# Side-chain changes in an antibody Fv designed against a plasmid stabilization protein

The starting design was an antibody Fv, modelled against a mostly helical face of a plasmid stabilization protein from Geoalkalibacter subterraneus.

Target sequence: MAHRIVWSPQALSDVEGIAEYIEQDSPFYARTVVARIVAATRNLVQFPMTGRVVPEMRDFAFREVFAFNYRIIYQVEETVVTIVAVVHGKRLLDTGCDE

Starting design: VH: QVQLQESGPGLVKPSETLSLTCTVSGGSISSSDYEWGWIRQPPGKGLEWIGSILDSGITFYNPSLKSRVTISVDTSKNQFSLKMNSMTAADTAVYYCARVDEYSIRSRGGQVYFYKVYWGQGTLVTVSS VL: QSALTQPPSVSGAPGQRVAISCTGSSANNRVFRRIHWYQQLPRTAPKLLIYGNSNRASGVPDRFSGSQSGTSASLVITGLQPEDEADYFCQSWELLQLAYVFGTGTKVTVL

This is the structural model for those sequences.
């Protein structure tokens, strides 16, 4: 069965912030980056398990795929893939799970 | 001064493919970062963006039209083109080509954002049996 | 239907102020970047008036102004003139749809 893609409020804010940051130097490149991010999430409709488990998190329910240097963090449920966050690849997630 | 001119058939039969070309003069397609777009307007109705191609070769298409639209650039002829398959009466419209100049510069005095659009004259395409 | 909704028409007498709203859908996944405004006279290509929410395009009189708040944007014409009778369209980039969207259009009538 194909999954439905849902964007969390945090993930929406992440993408908008990425676009806004890049637009300060190149509006056209900002659109290219967002296009790559969106394309990567569309592949999850058919292949939700293609991403790897997020390595710095203790909770293995979270998976990730990449677009350029951005990590697209998502969680697979029965019929839904939820995009949870989109973060720059040099940035470790602030998980609070390091204990 | 850059000028854009649409060319192609004014009449297309249902189910056939529309091919339009936009010829650019007074500037080069390959000389700067521009967006090259197609917009249409059915008679007496609103504007609908069809799609764009950036100088990098990246394309963006209206999701409702994406399955039947292709936009391409021919830098040797200083032209860009629209191909739209499976035409129906609902596709009857004036078709415009356009160039978008869009950039942002960050400086010590703040950010400067610029946006300008150069439109073609428009060409009416009628889809009729 | 368009994701950017405008009133079908507005009217005013010469010298009056008119405002045209441009309202985005409230759906969660709909994020709009930068509002542009166009004027379209009969049988002509649209002309850019306002870009990037509030910047006036070159040669546009200062009686035209734009603003944005939340999911809504507004074009204001003060000191309405007979030549302002035209169709007006907003336009924006929809972030996740990777698409430009034009507003539904507003006819301004000068009484």
């Amino acid at each position: 069965m194909a999954h439905r893609i849902v964007w969390s409020p945090q993930a929406l804010s992440d993408v908008e912030g990425i676009a806004e940051y890049i637009e300060q130097d190149s509006p056209f490149y900002a659109r290219t980056v967002v296009a790559r991010i969106v394309a990567a999430t569309r592949n999850l409709v058919q292949f939700p398990m293609t991403g790897r488990v997020v390595p710095e998190m203790r909770d293995f329910a979270f998976r990730e795929v990449f677009a350029f240097n951005y990590r697209i963090i998502y969680q697979v449920e029965e019929t839904v893939v939820t995009i949870v966050a989109v973060v720059h690849g040099k940035r470790l997630l602030d998980t609070g799970c390091d204990e | 001064q850059v000028q854009l001119q649409e060319s192609g058939p004014g009449l297309v039969k249902p189910s056939e493919t529309l091919s339009l070309t936009c010829t650019v003069s007074g500037g080069s397609i390959s000389s700067s970062d521009y967006e090259w777009g197609w917009i249409r307007q059915p008679p007496g109705k609103g504007l609908e963006w069809i799609g764009s191609i950036l100088d990098s070769g990246i394309t963006f298409y209206n999701p409702s039209l994406k399955s039947r639209v292709t936009i391409s650039v021919d830098t040797s002829k200083n032209q860009f083109s629209l191909k739209m398959n499976s035409m129906t009466a609902a596709d009857t419209a004036v078709y415009y080509c356009a160039r978008v100049d869009e950039y942002s510069i960050r400086s010590r005095g703040g950010q400067v954002y610029f946006y300008k659009v150069y439109w073609g004259q428009g060409t009416l395409v009628t889809v009729s049996s | 239907q368009s994701a950017l909704t405008q009133p079908p028409s507005v009217s005013g007498a010469p010298g009056q102020r008119v405002a045209i709203s441009c309202t985005g859908s409230s759906a969660n996944n709909r994020v709009f970047r930068r509002i542009h405004w166009y004027q379209q006279l009969p049988r002509t290509a649209p002309k850019l008036l306002i870009y990037g929410n509030s910047n006036r395009a070159s040669g546009v009189p200062d009686r035209f102004s734009g603003s944005q708040s939340g999911t809504s944007a507004s074009l204001v014409i003060t000191g309405l003139q007979p030549e302002d009778e035209a169709d007006y369209f907003c336009q924006s980039w929809e972030l996740l749809q990777l698409a430009y969207v034009f507003g539904t259009g507003t006819k301004v009538t000068v009484l």

Binder residues are labelled HC (heavy chain) or LC (light chain) and numbered sequentially along each chain, not by an antibody scheme. All structures and effects on binding were computed, and none was measured.

The heavy-chain loops lay over target Q24, P27 and F28. LC CDR-L3 covered a hydrophobic patch formed by target W7, L12, V15, V34 and V38, while CDR-L1 arginines paired with target E16 and E23. Between the chains, target R31 met HC E35, HC E102, LC W93 and LC Y100. Each step was compared with the working design, the best found up to that point.

## Step 1

HC I58N, HC I105L and LC Y100E together appeared to impair predicted binding. In CDR-H2, HC N58 gained a hydrogen bond to target T32, while HC 105 in CDR-H3 stayed peripheral. In CDR-L3, LC E100 replaced the tyrosine's hydrogen bond to target R31 with a salt bridge. With two acids already around that arginine, a third may have added little. The starting design was retained.

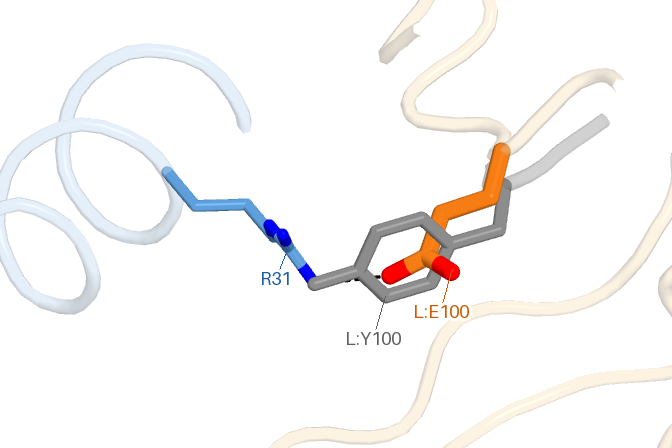
LC Y100E beside target R31, with the old side chain gray, the new one orange and target residues blue. Here and below, any dashes link polar atoms that lie close in one sampled model; the text goes by what most predictions agree on, which may be fewer bonds.

## Step 2

The mutant carrying HC Y34Q, LC R33K, LC L96I and LC Y100K was classified as affinity-enhancing in the prediction. LC I96, in CDR-L3, kept target W7 and L12 and also reached V38, suggesting a closer hydrophobic fit. LC K33, in CDR-L1, paired with target E20 instead of E16 and E23. LC K100 lost the bond to target R31, and HC 34 in CDR-H1 still only grazed target F28. No single change could be credited, and all four entered the working design.

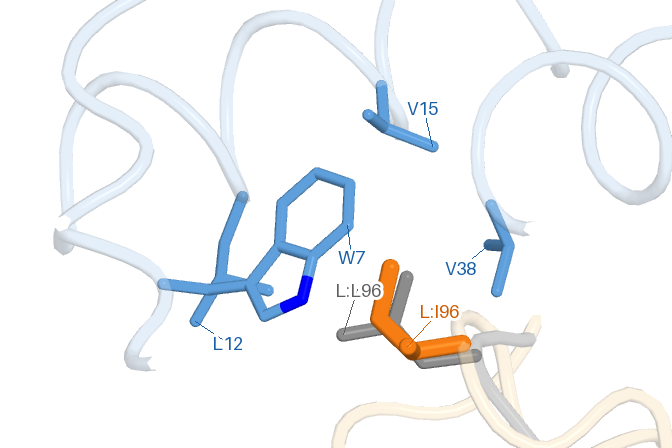
LC L96I with target W7, L12, V15 and V38.

## Step 3

The computed effect on affinity of HC Q34S, HC S104Y, HC Q111Y and LC I96L was detrimental. In CDR-H3, HC Y104 hydrogen-bonded to target E23 and lay against E23, Q24 and P27, covering more than serine had. However, HC Y111 lost the glutamine's bond to the target Q24 backbone, and LC L96 no longer reached V38. HC 34 remained marginal. The losses may have outweighed the gain, and the set was discarded.

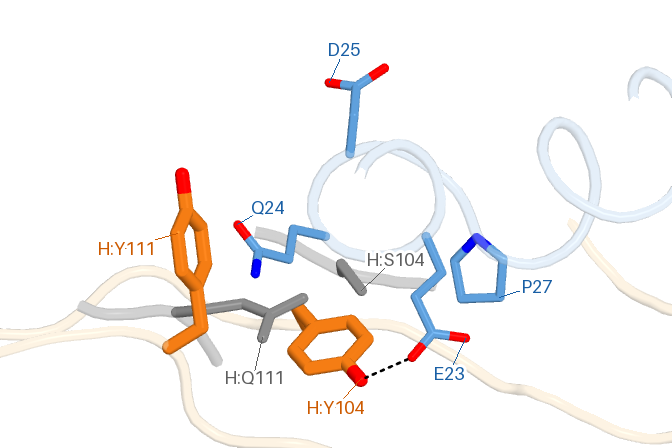
HC S104Y and HC Q111Y with target E23, Q24, D25 and P27.

## Step 4

HC S104Y, LC R30G and LC W93Y appeared to weaken modelled binding. HC Y104 made the same contacts as in step 3, and LC Y93 in CDR-L3 still rested against target R31. Glycine at LC 30, in CDR-L1, removed a salt bridge to target E16, a hydrogen bond to S13 and contact with L12, a plausible source of the decline. None was kept.

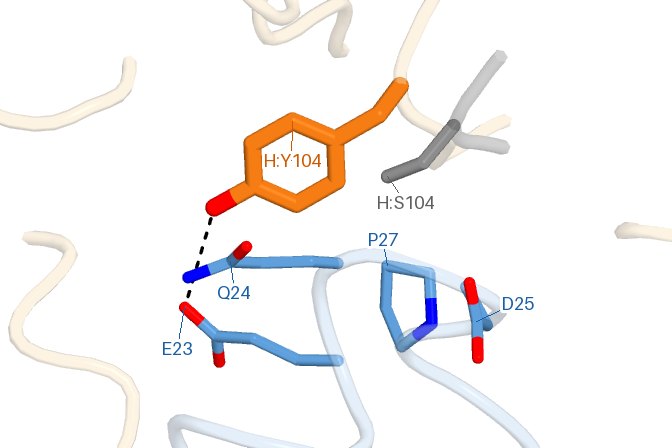
HC S104Y with target E23, Q24, D25 and P27.

## Step 5

The combination of HC S104Y, LC K33R and LC K100Y was predicted to be affinity-enhancing. HC Y104 again spanned target E23, Q24 and P27. The restored LC R33 bridged target E16, E20 and E23, where lysine had reached only E20, as might be expected of arginine's broader charged group. LC Y100 recovered its hydrogen bond to target R31. All three were carried forward. Having also appeared in two rejected sets, HC Y104 could not be credited alone.

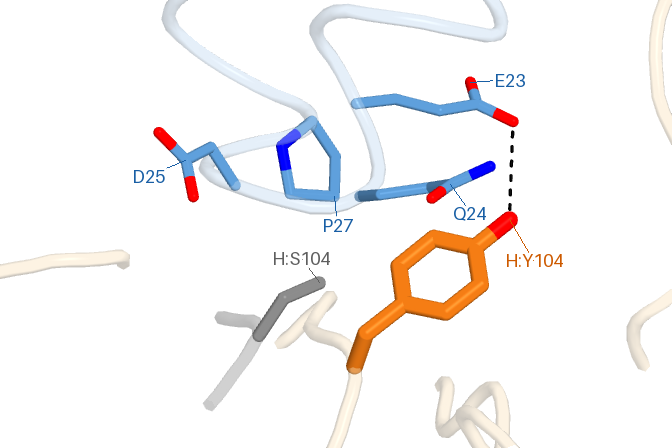
HC S104Y shown against target E23, Q24, D25 and P27.

## Step 6

For HC Y104S, HC G110K, LC I96L and LC Y100L, the expected effect on affinity was strongly detrimental. HC S104 lost the hydrogen bond to target E23, LC L96 lost V38, and LC L100 could not hydrogen-bond to R31. HC 110, in CDR-H3, had no lasting target contact as either residue. Three parts of the interface thus thinned at once, and the working design stood.

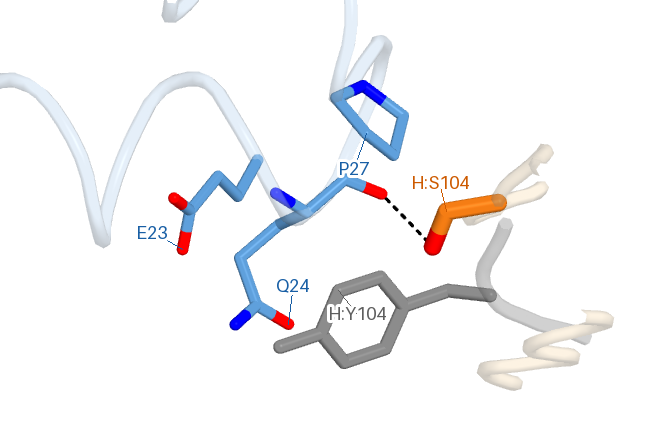
HC Y104S with target E23, Q24 and P27.

## Step 7

HC L54T, HC Q111L, LC V31L and LC Y100Q appeared to impair computed binding. The shorter HC T54, in CDR-H2, lost target F28, and LC Q100 failed to hold R31. LC L31, in CDR-L1, moved from target L12 to E16, a less natural partner for a hydrophobic side chain. HC L111 preserved contact with target Q24. The set was dropped.

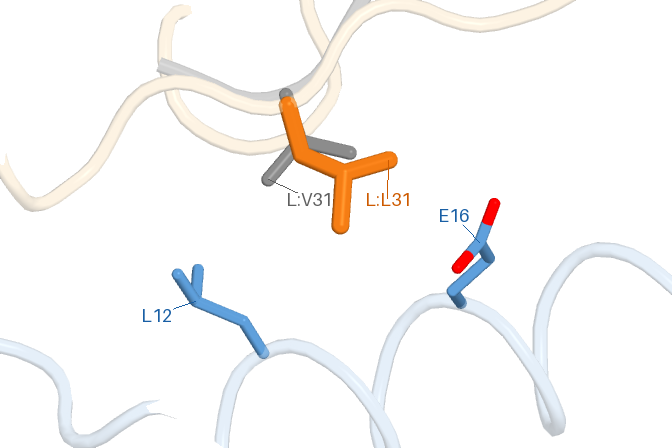
LC V31L with target L12 and E16.

## Step 8

The mutant with HC D33P, LC I96L and LC Y100D was classified by the prediction as affinity-reducing. HC P33, in CDR-H1, made fuller contact with target F28, but LC L96 again fell short of V38. LC D100 formed a salt bridge to target R31 in place of the hydrogen bond. As in step 1, an acid there came with no net gain, and the changes were not kept.

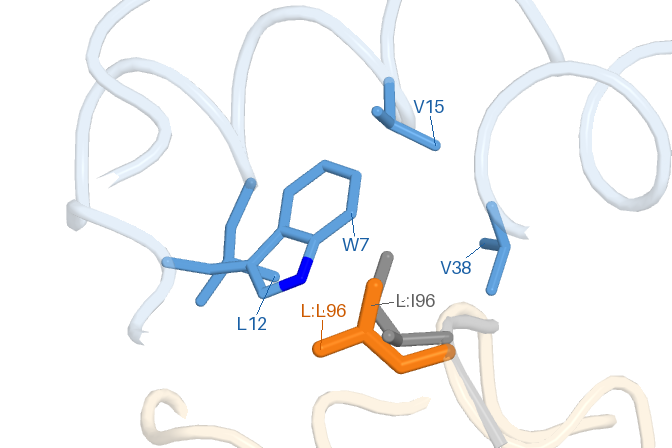
LC I96L with target W7, L12, V15 and V38.

## Step 9

The modelled effect of HC I58L, HC Y103L, LC R34L and LC Y100T on affinity was detrimental. HC L58 still touched target T32, and HC 103 in CDR-H3 stayed at the edge of P27. The light chain probably mattered more: LC L34, in CDR-L1, gave up a salt bridge to target E23, and LC T100 only brushed R31. The working design was unchanged.

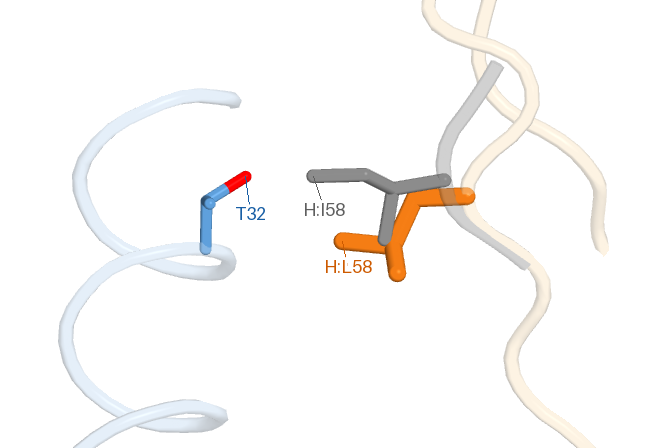
HC I58L beside target T32.

## Step 10

HC L54W and HC F60E, both in CDR-H2, appeared to weaken predicted binding. HC W54 touched target R31 as well as F28, but HC E60 lost the phenylalanine's packing against R31 and A35. HC E35 and E102 also lost contact with target F28, suggesting that the bulkier indole had disturbed its neighbours. Neither change was retained.

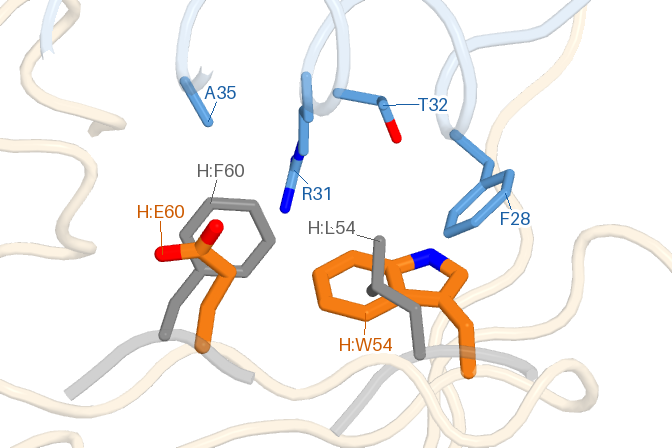
HC L54W and HC F60E with target F28, R31, T32 and A35.

## Step 11

The mutant bearing HC R106E, HC Q111Y and LC Y100K was predicted to be strongly affinity-reducing. LC K100 put a positive charge near target R31 in place of a hydrogen bond, and HC Y104 lost its bond to E23. HC Y111 kept target Q24, while HC 106 in CDR-H3 had no persistent contact before or after. Because LC K100 had been accepted in step 2, repulsion alone was an incomplete explanation. The set was rejected.

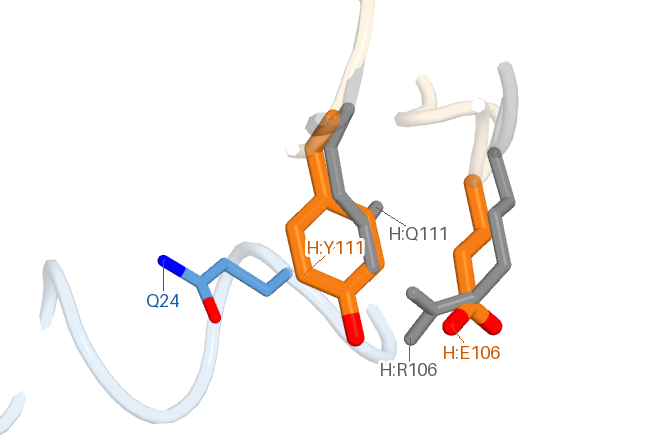
HC Q111Y and HC R106E with target Q24.

## Step 12

The computed effect on affinity of HC Q34V and LC I96F was detrimental. HC 34 remained at the margin of target F28. LC F96 kept target W7 and L12 but exchanged V38 for V15, and LC R33 lost its bridge to E20. The ring may have fitted this patch less well than isoleucine. Both changes were discarded.

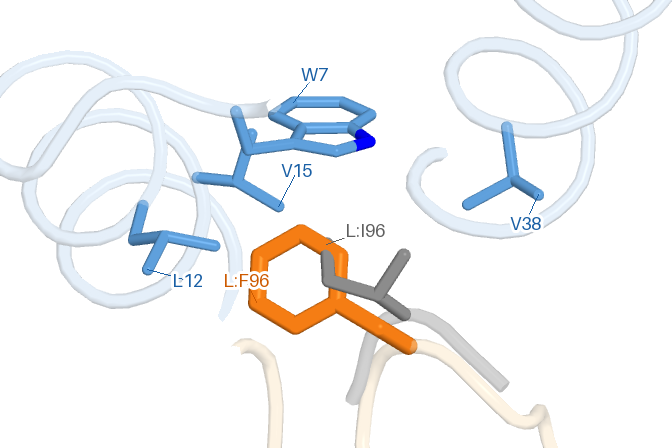
LC I96F with target W7, L12, V15 and V38.

## Step 13

HC L54S, LC L95V and LC I96F appeared to impair modelled binding severely. The pose shifted. HC S54 still met target F28, and LC F96 held W7, L12 and V38 while adding a backbone hydrogen bond to R42. In CDR-L3, however, LC V95 lost the leucine's close contacts with target V15, E16 and V34, probably leaving the patch underfilled. None was kept.

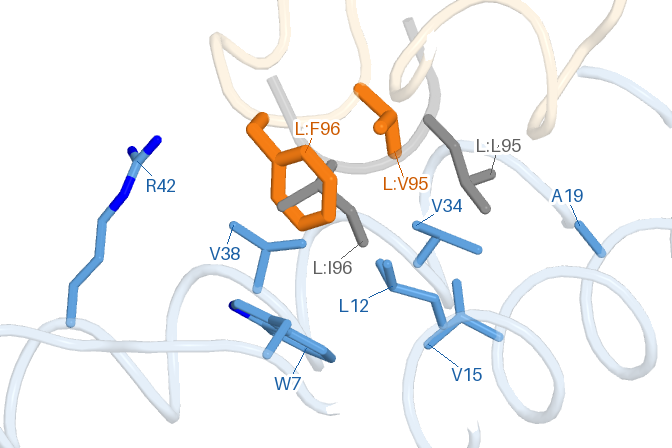
LC I96F and LC L95V with target W7, L12, V15, A19, V34, V38 and R42.

## Step 14

The mutant with HC I58S, LC R33E and LC W93I was classified as strongly affinity-reducing in the prediction. LC E33 replaced salt bridges to the target's glutamates with a negative charge beside E16 and E20, a likely source of repulsion. The smaller LC I93 and HC S58 largely withdrew from target R31 and T32, respectively. The working design was retained.

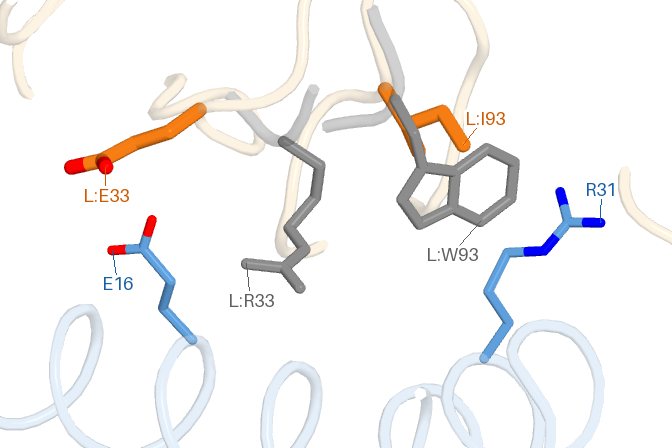
LC R33E and LC W93I with target E16 and R31, the old binder being laid onto the new pose.

## Step 15

For LC R33N and LC I96Y, the expected effect on affinity was strongly detrimental. The complex could not be modelled reliably, so new contacts were unknown. Asparagine lacked the charge that had engaged target E16, E20 and E23, and tyrosine may have been too large or polar for the patch at W7, L12 and V38. Both were rejected.

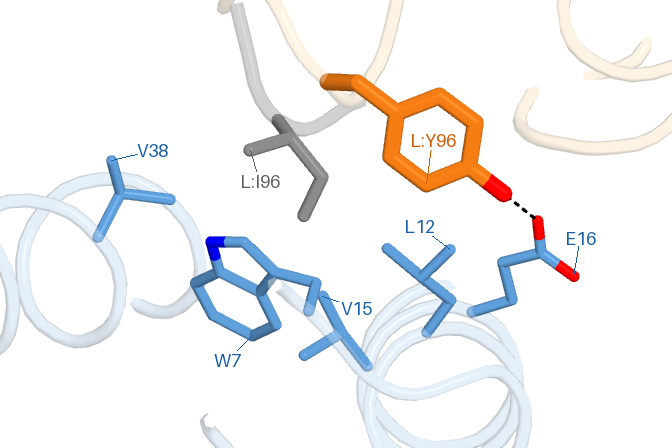
LC I96Y with target W7, L12, V15, E16 and V38.

## Step 16

HC Y104A, LC R33K and LC I96R appeared to weaken predicted binding greatly. Again, no dependable binding arrangement emerged. Alanine removed the ring that had covered target E23, Q24 and P27, and arginine introduced charge at a hydrophobic contact. These seemed likelier causes than LC K33, which an earlier working design had carried. The set was dropped.

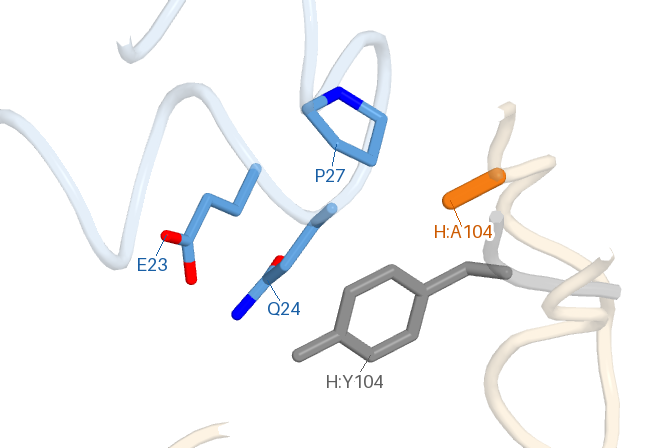
HC Y104A with target E23, Q24 and P27.

## Step 17

The mutant carrying HC F60W, HC Y104N and LC Y100N was computed to be affinity-reducing. HC W60 kept target R31 but lost A35. HC N104 bonded to the target E23 backbone without the tyrosine's broad packing, and LC N100 scarcely reached R31. Small polar side chains apparently did not replace the two tyrosines, and the changes were discarded.

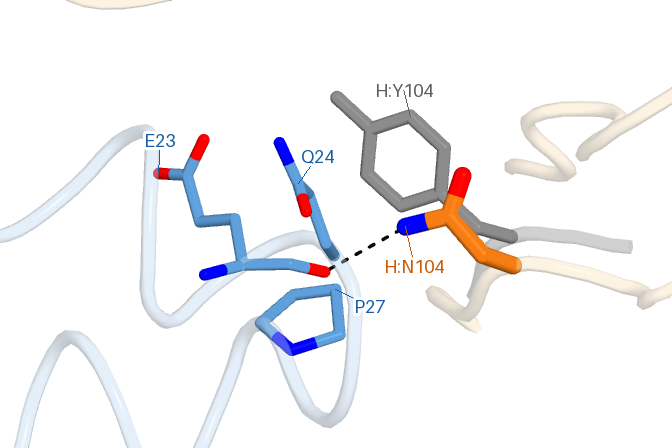
HC Y104N with target E23, Q24 and P27.

## Step 18

The predicted effect on affinity of LC N29G and LC I35M, both in CDR-L1, was beneficial. LC G29 gave up most of the asparagine's contact with target W7, but neighbouring LC N28 now lay against V6 and W7. Glycine's flexibility may have let the loop settle against this strand. LC 35 had no lasting target contact as either residue, although an indirect contribution remained possible. Both changes were kept.

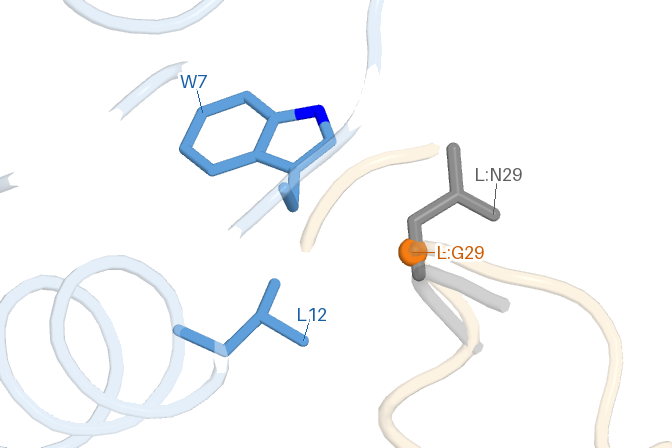
LC N29G with target W7 and L12.

## Final design and target preferences

The design from step 18 was the best overall, with a confidently modelled interface and predicted binding far better than at the start. It differed from the starting design by HC Y34Q, HC S104Y, LC N29G, LC I35M and LC L96I.

Final sequence: VH: QVQLQESGPGLVKPSETLSLTCTVSGGSISSSDQEWGWIRQPPGKGLEWIGSILDSGITFYNPSLKSRVTISVDTSKNQFSLKMNSMTAADTAVYYCARVDEYYIRSRGGQVYFYKVYWGQGTLVTVSS VL: QSALTQPPSVSGAPGQRVAISCTGSSANGRVFRRMHWYQQLPRTAPKLLIYGNSNRASGVPDRFSGSQSGTSASLVITGLQPEDEADYFCQSWELIQLAYVFGTGTKVTVL

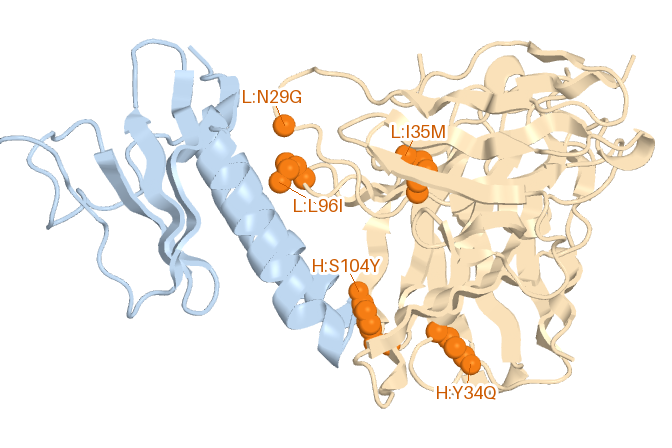
The whole final complex, with the target pale blue, the binder pale orange and side chains that differ from the start as orange spheres.

Since changes were always made in groups, preferences at single positions remained inferences. Over the hydrophobic patch from target W7 to V38, the predictions favored aliphatic side chains: LC L95, I96 and L98. Beside it, they favored LC N28 against the target strand, followed by glycine. The acidic run of target E16, E20 and E23 was best met by arginines at LC 33 and 34, with HC Y104 extending over E23, Q24 and P27.

Around target R31, the predictions favored the acids HC E35 and E102, the rings of HC F60 and LC W93, and a hydrogen bond from LC Y100. HC L54 and I58 supplied medium-sized hydrophobic contacts to target F28 and T32.

The sets they disfavored included those with acidic or neutral residues at LC 33, aromatic or charged residues at LC 96, a shortened side chain at LC 95 or HC 104, or an extra acid at LC 100. A new salt bridge or hydrogen bond did not by itself signal better predicted binding.